Antibody mutations against protocadherin alpha-9

The target is a cadherin domain of human protocadherin alpha-9: QLHYSVPEEAEHGTFVGRIAQDLGLELAELVPRLFQLDSKGRGDLLEVNLQNGILFVNSRIDREELCGRSAECSIHLEVIVDRPLQVFHVDVEVKDINDNPPVF

The starting Fv, with heavy (H:) and light (L:) chains each numbered sequentially: VH: EVQLVESGGGLVQPGGSLRLSCAASGFTFSDRDMHWVRQAPGKGLEWVAYIYTSVGYTSYADSVKGRFTISADTSKNTAYLQMNSLRAEDTAVYYCARAKRPRMGSFGYWGQGTLVTVSS VL: DIQMTQSPSSLSASVGDRVTITCRASQSNGWRAAWYQQKPGKAPKLLIYSDDTLQSGVPSRFSGSRSGTDFTLTISSLQPEDFATYYCQQPSGSTFTFGQGTKVEIK

Co-folded model of the target and the binder:
């Protein structure tokens, strides 16, 4: 299972990871093998550029809207390819920008 | 506000040719799967072909391989289906279709369809 | 190639009925099913994708499930606007195979 992270409020185009490379998939096989990214109802937040195999932020991430005040905020993805059929699980943690609040 | 509009259907004799167009709006056309799906009168849906526009990869149903060619012009946001050596069994309404998100494989957006009739 | 066999081919039902349509894939391959509604003279409309995920704007009375190679569309309480033909689809390889359809008619 693959793990990535992005900061909260990440903008469109923010790099997330080299998902094709990390899964051992060649760029040339992605389109013929019908590479699919399934995010189970959150499919507009993250996307893969099939020319370079990079997972990136497709829509602005708002951690508060996505996860509220939960301490844990992750986007769970499945990558599906054919010929042969393979399913990979990917988690993307949405990190709180202010992880260390100031203390006096 | 994704819109797909097919055109180019009509009556054609067996052995003839016809070119269908699918004009797209409301999304970035480069980097998308575009599909053609047909439905013969009174029959079910049959997938025909697709193109992945950024690299020009194509795939076809066995029933149309060698006779039909799918293509795209990203500068015009338009996909095409060139149909050659037409047969009576190619008579159908032809829809262009697209997944709601890239690479989903299920079709969230459809055009209105264009009728192709192949008869002598 | 994978064949998708829908049953029943047609059914008659009354408003308020629970309707169940089954689609069986010819092989177990792990691909996810989709379901479409089509009314006469209109393009198909996506209802369910990834076996059980409801498409935006589709009423919650529609649901999907999978058990092995069996895929099921359920309408929990049939409404007048639901009388239509329904198709399953498995986006398998490069063939994107559809079932043959199930016509739901008023009783």
């Amino acid at each position: 299972q693959l793990h990535y992270s992005v900061p909260e409020e990440a903008e469109h185009g923010t790099f997330v990871g080299r998902i094709a490379q990390d899964l051992g998939l060649e760029l040339a096989e992605l389109v013929p093998r019908l590479f699919q990214l399934d995010s189970k109802g959150r499919g507009d937040l993250l996307e893969v550029n099939l020319q370079n195999g990079i997972l990136f932020v497709n829509s602005r991430i708002d951690r508060e809207e996505l996860c509220g005040r939960s301490a844990e905020c992750s986007i769970h993805l499945e990558v599906i390819v054919d010929r042969p059929l393979q399913v990979f699980h990917v988690d993307v943690e949405v990190k709180d920008i202010n992880d260390n609040p100031p203390v006096f | 506000e994704v819109q797909l509009v097919e055109s180019g259907g009509g009556l054609v004799q067996p052995g003839g040719s016809l070119r269908l167009s699918c004009a797209a709006s409301g999304f970035t056309f480069s980097d998308r799967d575009m599909h053609w799906v047909r439905q013969a009168p009174g029959k079910g849906l049959e997938w025909v072909a697709y193109i992945y526009t950024s690299v020009g990869y194509t795939s076809y149903a066995d029933s149309v391989k060698g006779r039909f060619t799918i293509s795209a012009d990203t500068s015009k946001n338009t996909a095409y289906l060139q149909m050659n050596s037409l047969r009576a069994e190619d008579t159908a309404v032809y829809y262009c279709a697209r997944a709601k998100r890239p690479r989903m494989g299920s079709f969230g957006y459809w055009g209105q369809g264009t009728l192709v009739t192949v008869s002598s | 190639d994978i064949q998708m066999t829908q049953s029943p081919s047609s059914l008659s039902a009354s408003v308020g009925d629970r309707v169940t349509i089954t689609c069986r894939a010819s092989q177990s391959n792990g691909w996810r099913a989709a379901w479409y509604q089509q009314k006469p003279g209109k393009a198909p409309k996506l209802l369910i994708y990834s076996d059980d995920t409801l498409q935006s704007g589709v009423p919650s009375r529609f649901s999907g499930s999978r058990s092995g190679t069996d895929f099921t569309l359920t309408i929990s309480s049939l409404q007048p606007e639901d009388f239509a033909t329904y198709y399953c689809q498995q986006p398998s390889g490069s063939t994107f195979t559809f079932g043959q359809g199930t016509k739901v008619e008023i009783k």

All structures and binding outcomes here are computed, and none has been measured.

Once the first candidate's CDR-L3 mutations, L:G93R and L:S94Y, are adopted, the binder is predicted to hold the target more loosely. Neither it nor the starting design settles into a reliable pose, so contacts cannot explain the drop. The start remains the best design so far.

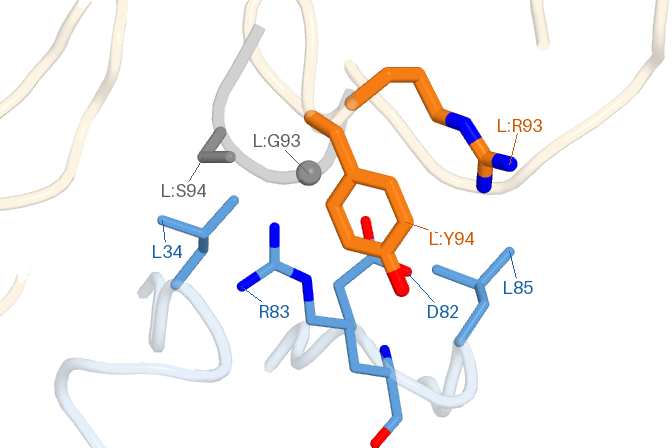
L:G93R and L:S94Y with target Leu34, Asp82, Arg83 and Leu85, showing old side chains in gray, new ones in orange and target residues in blue. Dashes in these pictures mark polar contacts in a single prediction; the text counts only contacts that most of the models share.

With H:S54R and H:Y57R in CDR-H2, L:R32G in CDR-L1 and framework L:Y49S, predicted binding falls short of the start. Again there is no trustworthy pose to interpret, and the mutations are dropped.

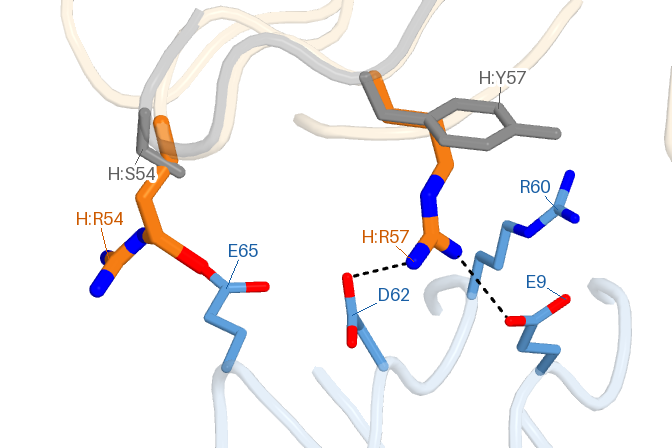
H:S54R and H:Y57R with target Glu9, Arg60, Asp62 and Glu65, the old binder overlaid on the new pose.

Should H:D33Y in CDR-H1 and H:R103S in CDR-H3 be made, recognition is predicted to improve greatly. A defined pose appears, with H:Tyr33 against Val31 and H:Ser103 against Phe35 (unprefixed residues are the target's). Removing charges that would face hydrophobic residues plausibly helps, though the two effects cannot be separated. This becomes the best design so far.

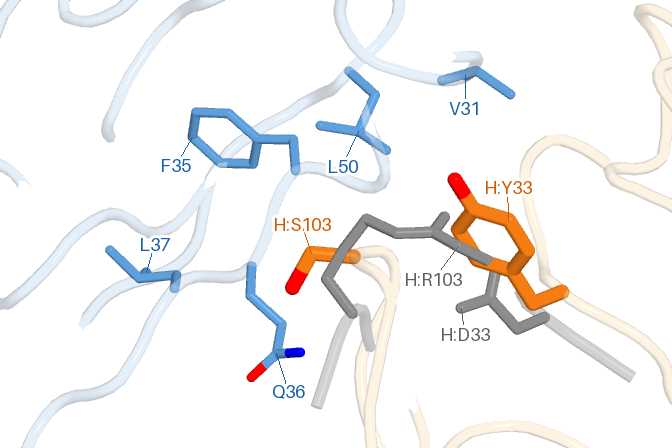
H:D33Y and H:R103S with target Val31, Phe35, Gln36, Leu37 and Leu50.

The predicted effect of H:G105T, L:R32K and L:S94G is stronger binding. Where glycine only grazed Gln36, H:Thr105 hydrogen bonds to it and rests against Leu34. L:Lys32 keeps arginine's salt bridges to Asp38 and Glu78 without its closeness to the positive Lys40, while L:Gly94 stays marginal. H:Ser103 also gains a backbone hydrogen bond with Leu37, and H:Arg101 a salt bridge to Asp44. All three mutations are carried forward.

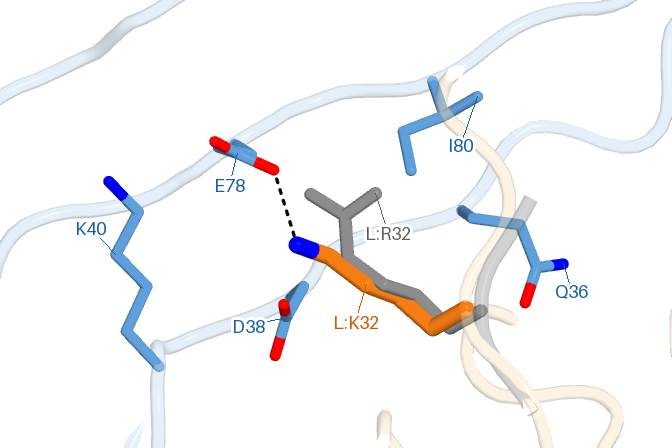
L:R32K with target Gln36, Asp38, Lys40, Glu78 and Ile80.

For H:Y33S, H:Y50Q, H:P102E and L:G93K, predicted affinity is badly compromised, and the pose becomes uncertain. H:Tyr33 had covered Val31, Leu34 and Leu50, which serine is probably too small to do. Glutamate replaces a proline lying against Glu47, inviting repulsion. Either could contribute, and the set is discarded.

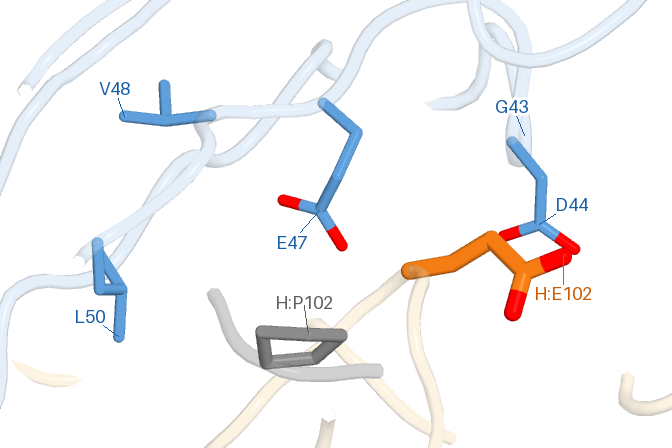
H:P102E with target Gly43, Asp44, Glu47, Val48 and Leu50, the variant overlaid on the earlier pose.

The combination H:Y50L, H:T105I, L:S50R and L:F96V seems to hurt modelled binding severely. L:Arg50 gains a salt bridge to Asp38, but H:Ile105 lacks threonine's hydroxyl and loses the Gln36 hydrogen bonds, and the smaller L:Val96 no longer reaches Leu34. H:Ser103 also loses its backbone bond with Leu37. None of this is kept.

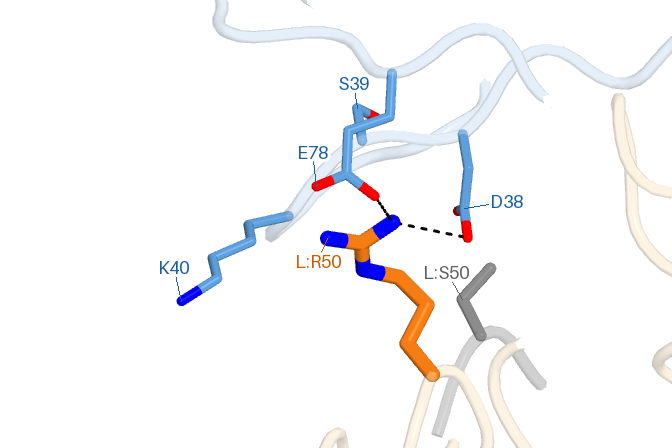
L:S50R with target Asp38, Ser39, Lys40 and Glu78.

Once H:Y57F, L:Y49H, L:P91V and L:G94H are in place, the binder is expected to bind about as before. H:Phe57 covers Val31 and Pro32 as tyrosine did, suggesting the hydroxyl is dispensable. L:His94 adds hydrogen bonds to Pro32 and Arg83, perhaps offset by L:Val91 and L:Phe96 drawing away from Leu34. The best design so far stays.

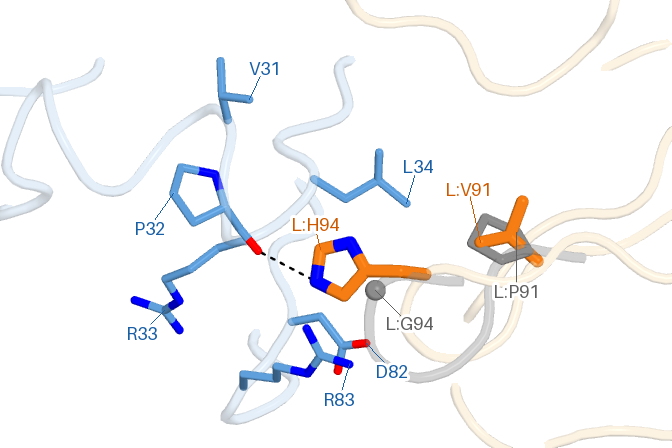
L:G94H and L:P91V with target Val31, Pro32, Arg33, Leu34, Asp82 and Arg83.

The candidate with H:K100M, H:R101Y and H:T105L underperforms the best design so far in predicted binding. H:Tyr101 still touches Asp44 but cannot reproduce arginine's salt bridges to it and Glu47. H:Leu105 keeps contact with Leu34 and Gln36 but loses the hydrogen bonds. Shape alone appears insufficient here, and the candidate is set aside.

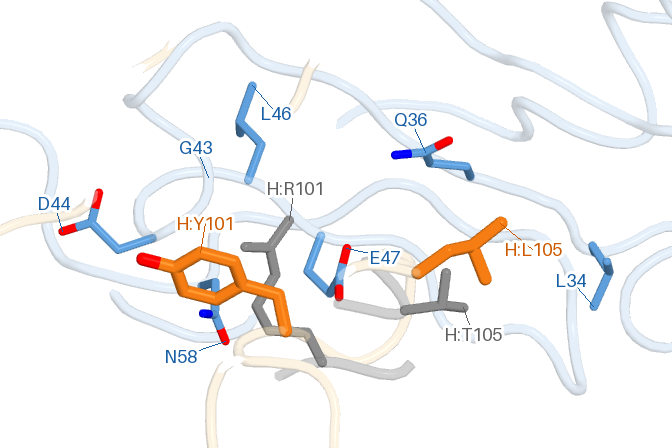
H:R101Y and H:T105L with target Leu34, Gln36, Gly43, Asp44, Glu47 and Asn58.

Should H:P102G and L:P91G be made, predicted recognition deteriorates sharply. The prolines had lain against Glu47 and Leu50 (H:Pro102) and Leu34 (L:Pro91). Glycine gives up those contacts and probably loosens both loops: the backbone bond with Leu37 shifts from H:Ser103 to H:Gly102. Both prolines stay.

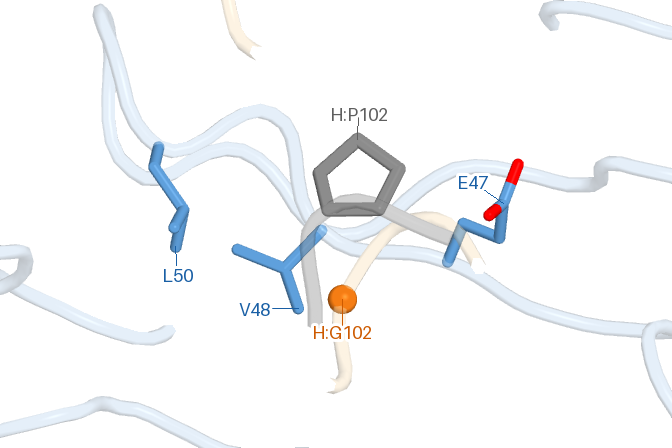
H:P102G with target Glu47, Val48 and Leu50.

The expected effect of H:R101G, L:G93K and L:G94M is much weaker binding, with no dependable pose. Glycine removes the charge that paired with Asp44 and Glu47. However, L:G93K was also present in the earlier loss of pose, so the arginine may not be the whole story. The mutations are dropped.

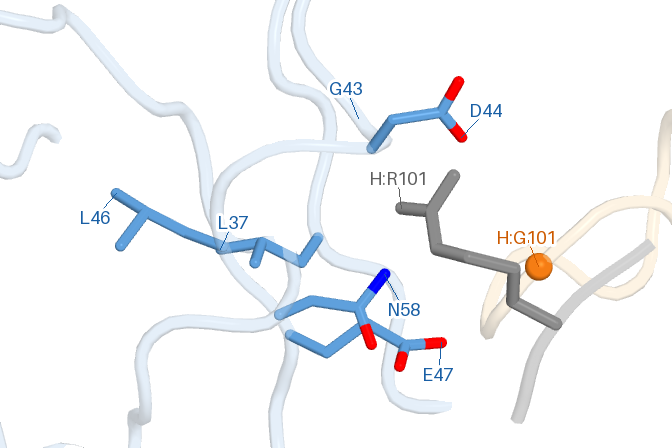
H:R101G with target Leu37, Gly43, Asp44, Leu46, Glu47 and Asn58.

With H:Y57D and L:G94S, expected affinity is heavily compromised and the pose is again unresolved. An earlier design docked with L:Ser94, so suspicion falls on H:Asp57, which puts a charge where a ring covered nonpolar Val31 and Pro32. Neither is kept.

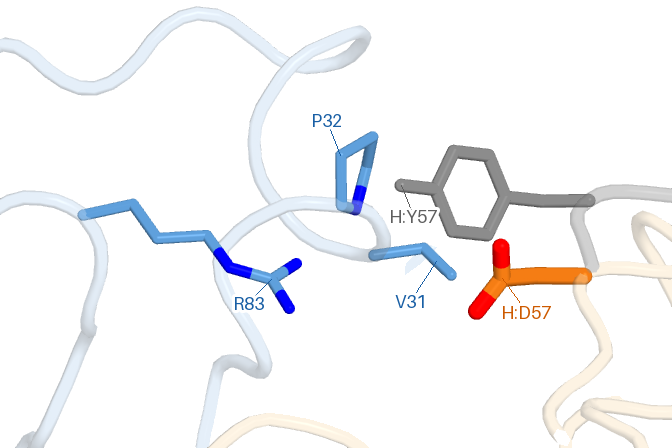
H:Y57D with target Val31, Pro32 and Arg83.

Together, H:Y33W, H:Y57F, L:G30Q and L:G94D seem to hurt predicted binding a great deal. L:Asp94 gains a salt bridge to Arg83 and L:Gln30 meets Leu85, but H:Trp33 retains only Val31 of tyrosine's partners, and H:Ser103 loses its backbone pairing with Leu37. Since H:Phe57 was tolerated before, tryptophan's bulk is a more plausible cause. The candidate is discarded.

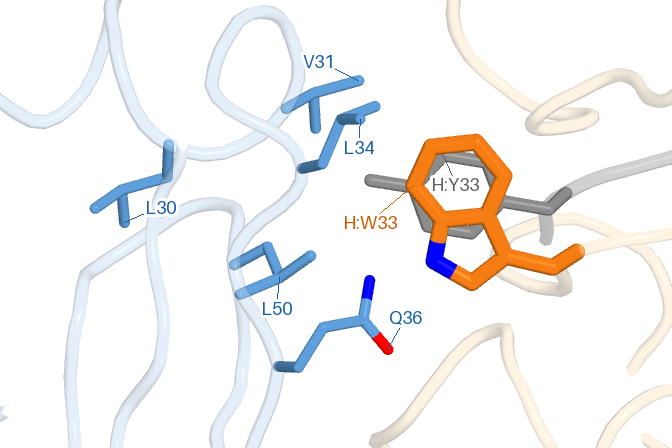
H:Y33W with target Leu30, Val31, Leu34, Gln36 and Leu50.

Once H:Y52P, H:S103T, L:G30K and L:S50R are adopted, the binder is predicted to hold far more loosely. H:Pro52 loses tyrosine's contact with Leu50, and H:Arg101 its bridge to Asp44. Yet H:Thr103 keeps the Leu37 backbone bond and L:Arg50 pairs with Asp38, so the contacts hardly explain so large a drop. Nothing is carried forward.

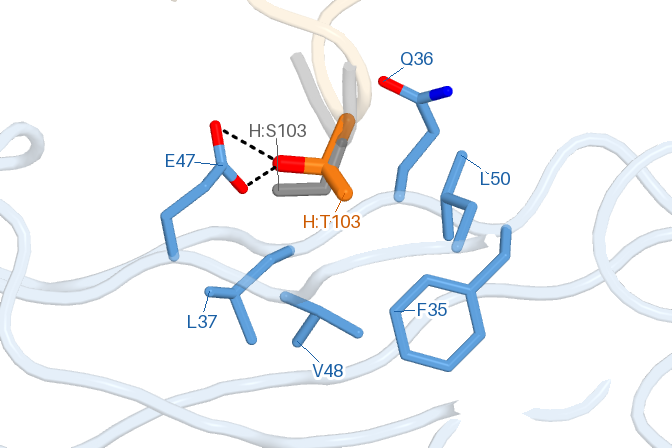
H:S103T with target Phe35, Gln36, Leu37, Glu47, Val48 and Leu50.

With H:K100N, H:P102H and L:P91A, computed binding falls far below the best design so far. H:His102 leaves proline's place by Glu47 and Leu50 to hydrogen bond with Gly43 and Asp44. H:Ser103 loses Phe35 and Leu37, and L:Ala91 loses Leu34. Replacing the prolines again appears to unsettle the fit, so they stay.

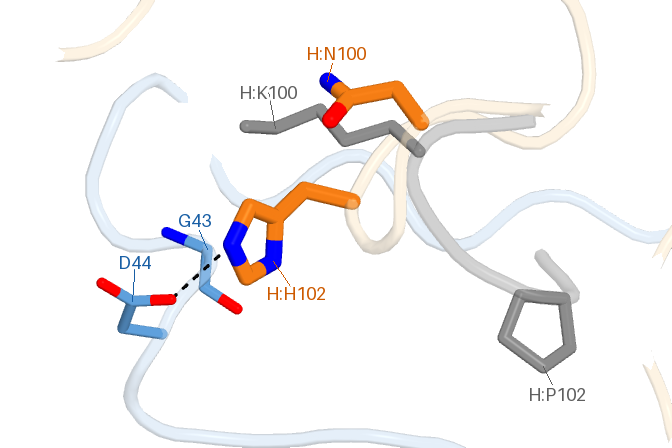
H:K100N and H:P102H with target Gly43 and Asp44, the old binder overlaid on the new pose.

Should H:Y33I, L:N29Y, L:W31L and L:G93N be made, recognition is expected to improve. H:Ile33 touches only Val31, as tryptophan did, but is smaller and may leave room for H:Tyr50, which now hydrogen bonds to Val31's backbone. L:Tyr29 lies across Leu85 and Val87, L:Leu31 trades Leu85 for Val81, and L:Asn93 adds hydrogen bonds to Arg83. This becomes the best design so far.

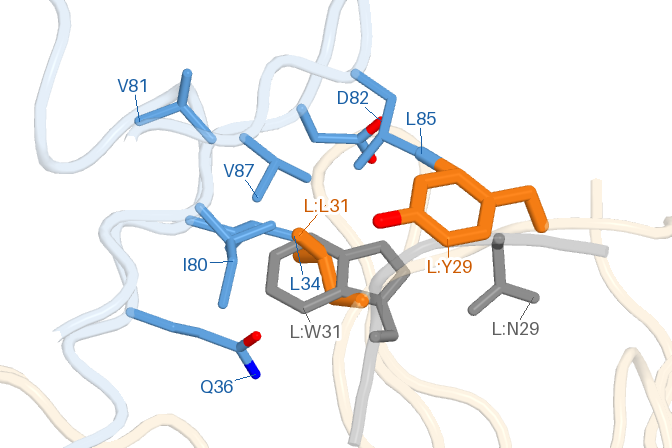
L:W31L and L:N29Y with target Leu34, Gln36, Ile80, Val81, Asp82, Leu85 and Val87.

The predicted effect of H:T53P, L:Y29N and L:N93G is neither stronger nor weaker binding. H:Pro53 makes no lasting contact, L:Asn29 gives up Val87, and L:Gly93 still bonds to Asp82 and Arg83 through its backbone. These two reversions hint that the preceding gain owed more to H:Ile33 or L:Leu31. The best design so far is unchanged.

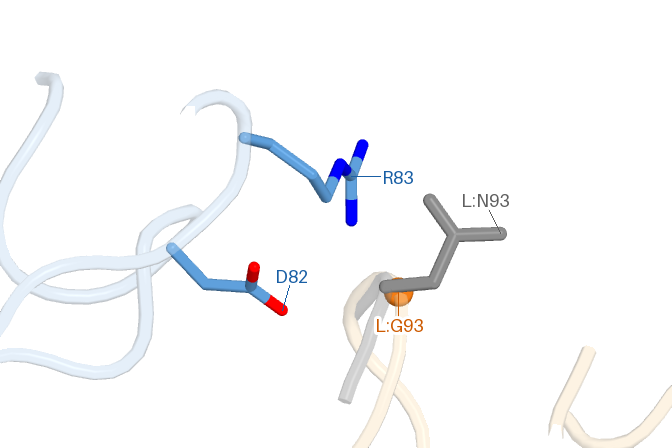
L:N93G with target Asp82 and Arg83.

For L:K32S and L:N93L, predicted affinity is severely compromised. L:Ser32 hydrogen bonds to Asp38 but loses lysine's salt bridges to Asp38 and Glu78 and its contact with Ile80. L:Leu93 swaps hydrogen bonds for contact with Asp82 and Leu85. The lost charge is the likelier cause, though it is not isolated, and both are dropped.

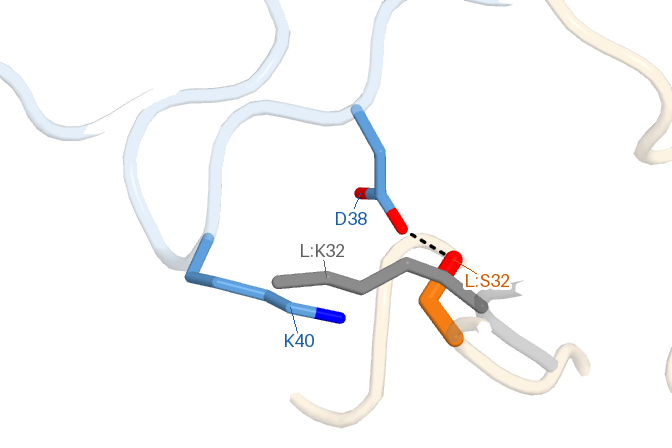
L:K32S with target Asp38 and Lys40, the old binder overlaid on the new pose.

The set H:Y50R, L:L31D and L:N93Y seems not to matter for predicted binding. H:Arg50 keeps the bond to Val31's backbone, and L:Tyr93 the one to Asp82. L:Asp31 exchanges leucine's broad contact for a hydrogen bond to Gln36, at surprisingly little net cost; new contacts from H:Tyr52 and H:Tyr57 may compensate. The set is not adopted.

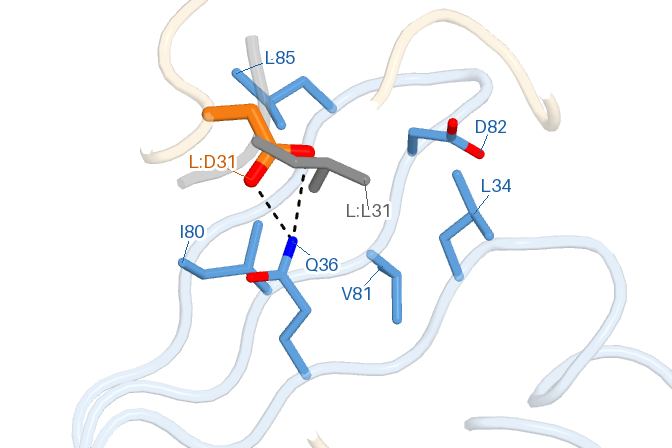
L:L31D with target Leu34, Gln36, Ile80, Val81, Asp82 and Leu85.

The overall best, predicted to bind far better than the start and with a confident interface, carries H:D33I, H:R103S, H:G105T, L:N29Y, L:W31L, L:R32K, L:G93N and L:S94G: VH: EVQLVESGGGLVQPGGSLRLSCAASGFTFSDRIMHWVRQAPGKGLEWVAYIYTSVGYTSYADSVKGRFTISADTSKNTAYLQMNSLRAEDTAVYYCARAKRPSMTSFGYWGQGTLVTVSS VL: DIQMTQSPSSLSASVGDRVTITCRASQSYGLKAAWYQQKPGKAPKLLIYSDDTLQSGVPSRFSGSRSGTDFTLTISSLQPEDFATYYCQQPSNGTFTFGQGTKVEIK

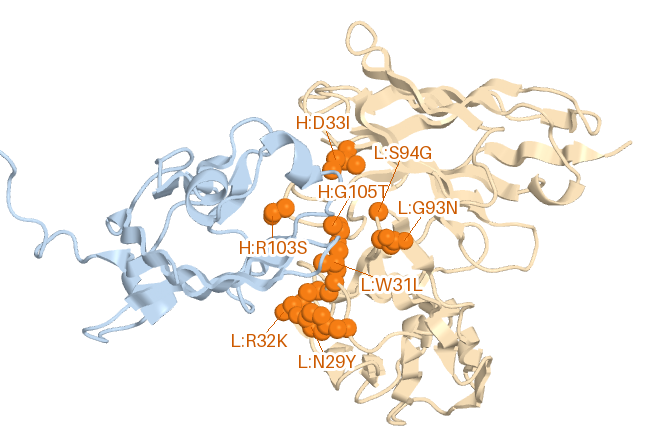
The final complex, target in pale blue and binder in pale orange, with side chains that differ from the start as orange spheres.

Bearing in mind that every mutation was tested in company, the predictions favor positive charges facing the target's acidic patches: H:Arg101 at Asp44 and Glu47, and L:Lys32 at Asp38 and Glu78. Along the stretch from Leu34 to Leu37, they favor small polar residues, with H:Ser103 pairing backbones with Leu37 and H:Thr105 hydrogen bonding to Gln36. Val31, Pro32 and Leu34 suit nonpolar cover from H:Ile33, an aromatic ring at H:57 and L:Phe96. Positions L:29 and L:31 look more forgiving, and L:93 accepts glycine, asparagine or tyrosine.

The predictions argue against replacing H:Pro102, shrinking L:Pro91, removing either key charge, or putting acids at H:33 or H:57, a purely hydrophobic residue at H:105 or lysine at L:93. Extra salt bridges from L:50 or L:94 do not rescue candidates that disturb the existing fit.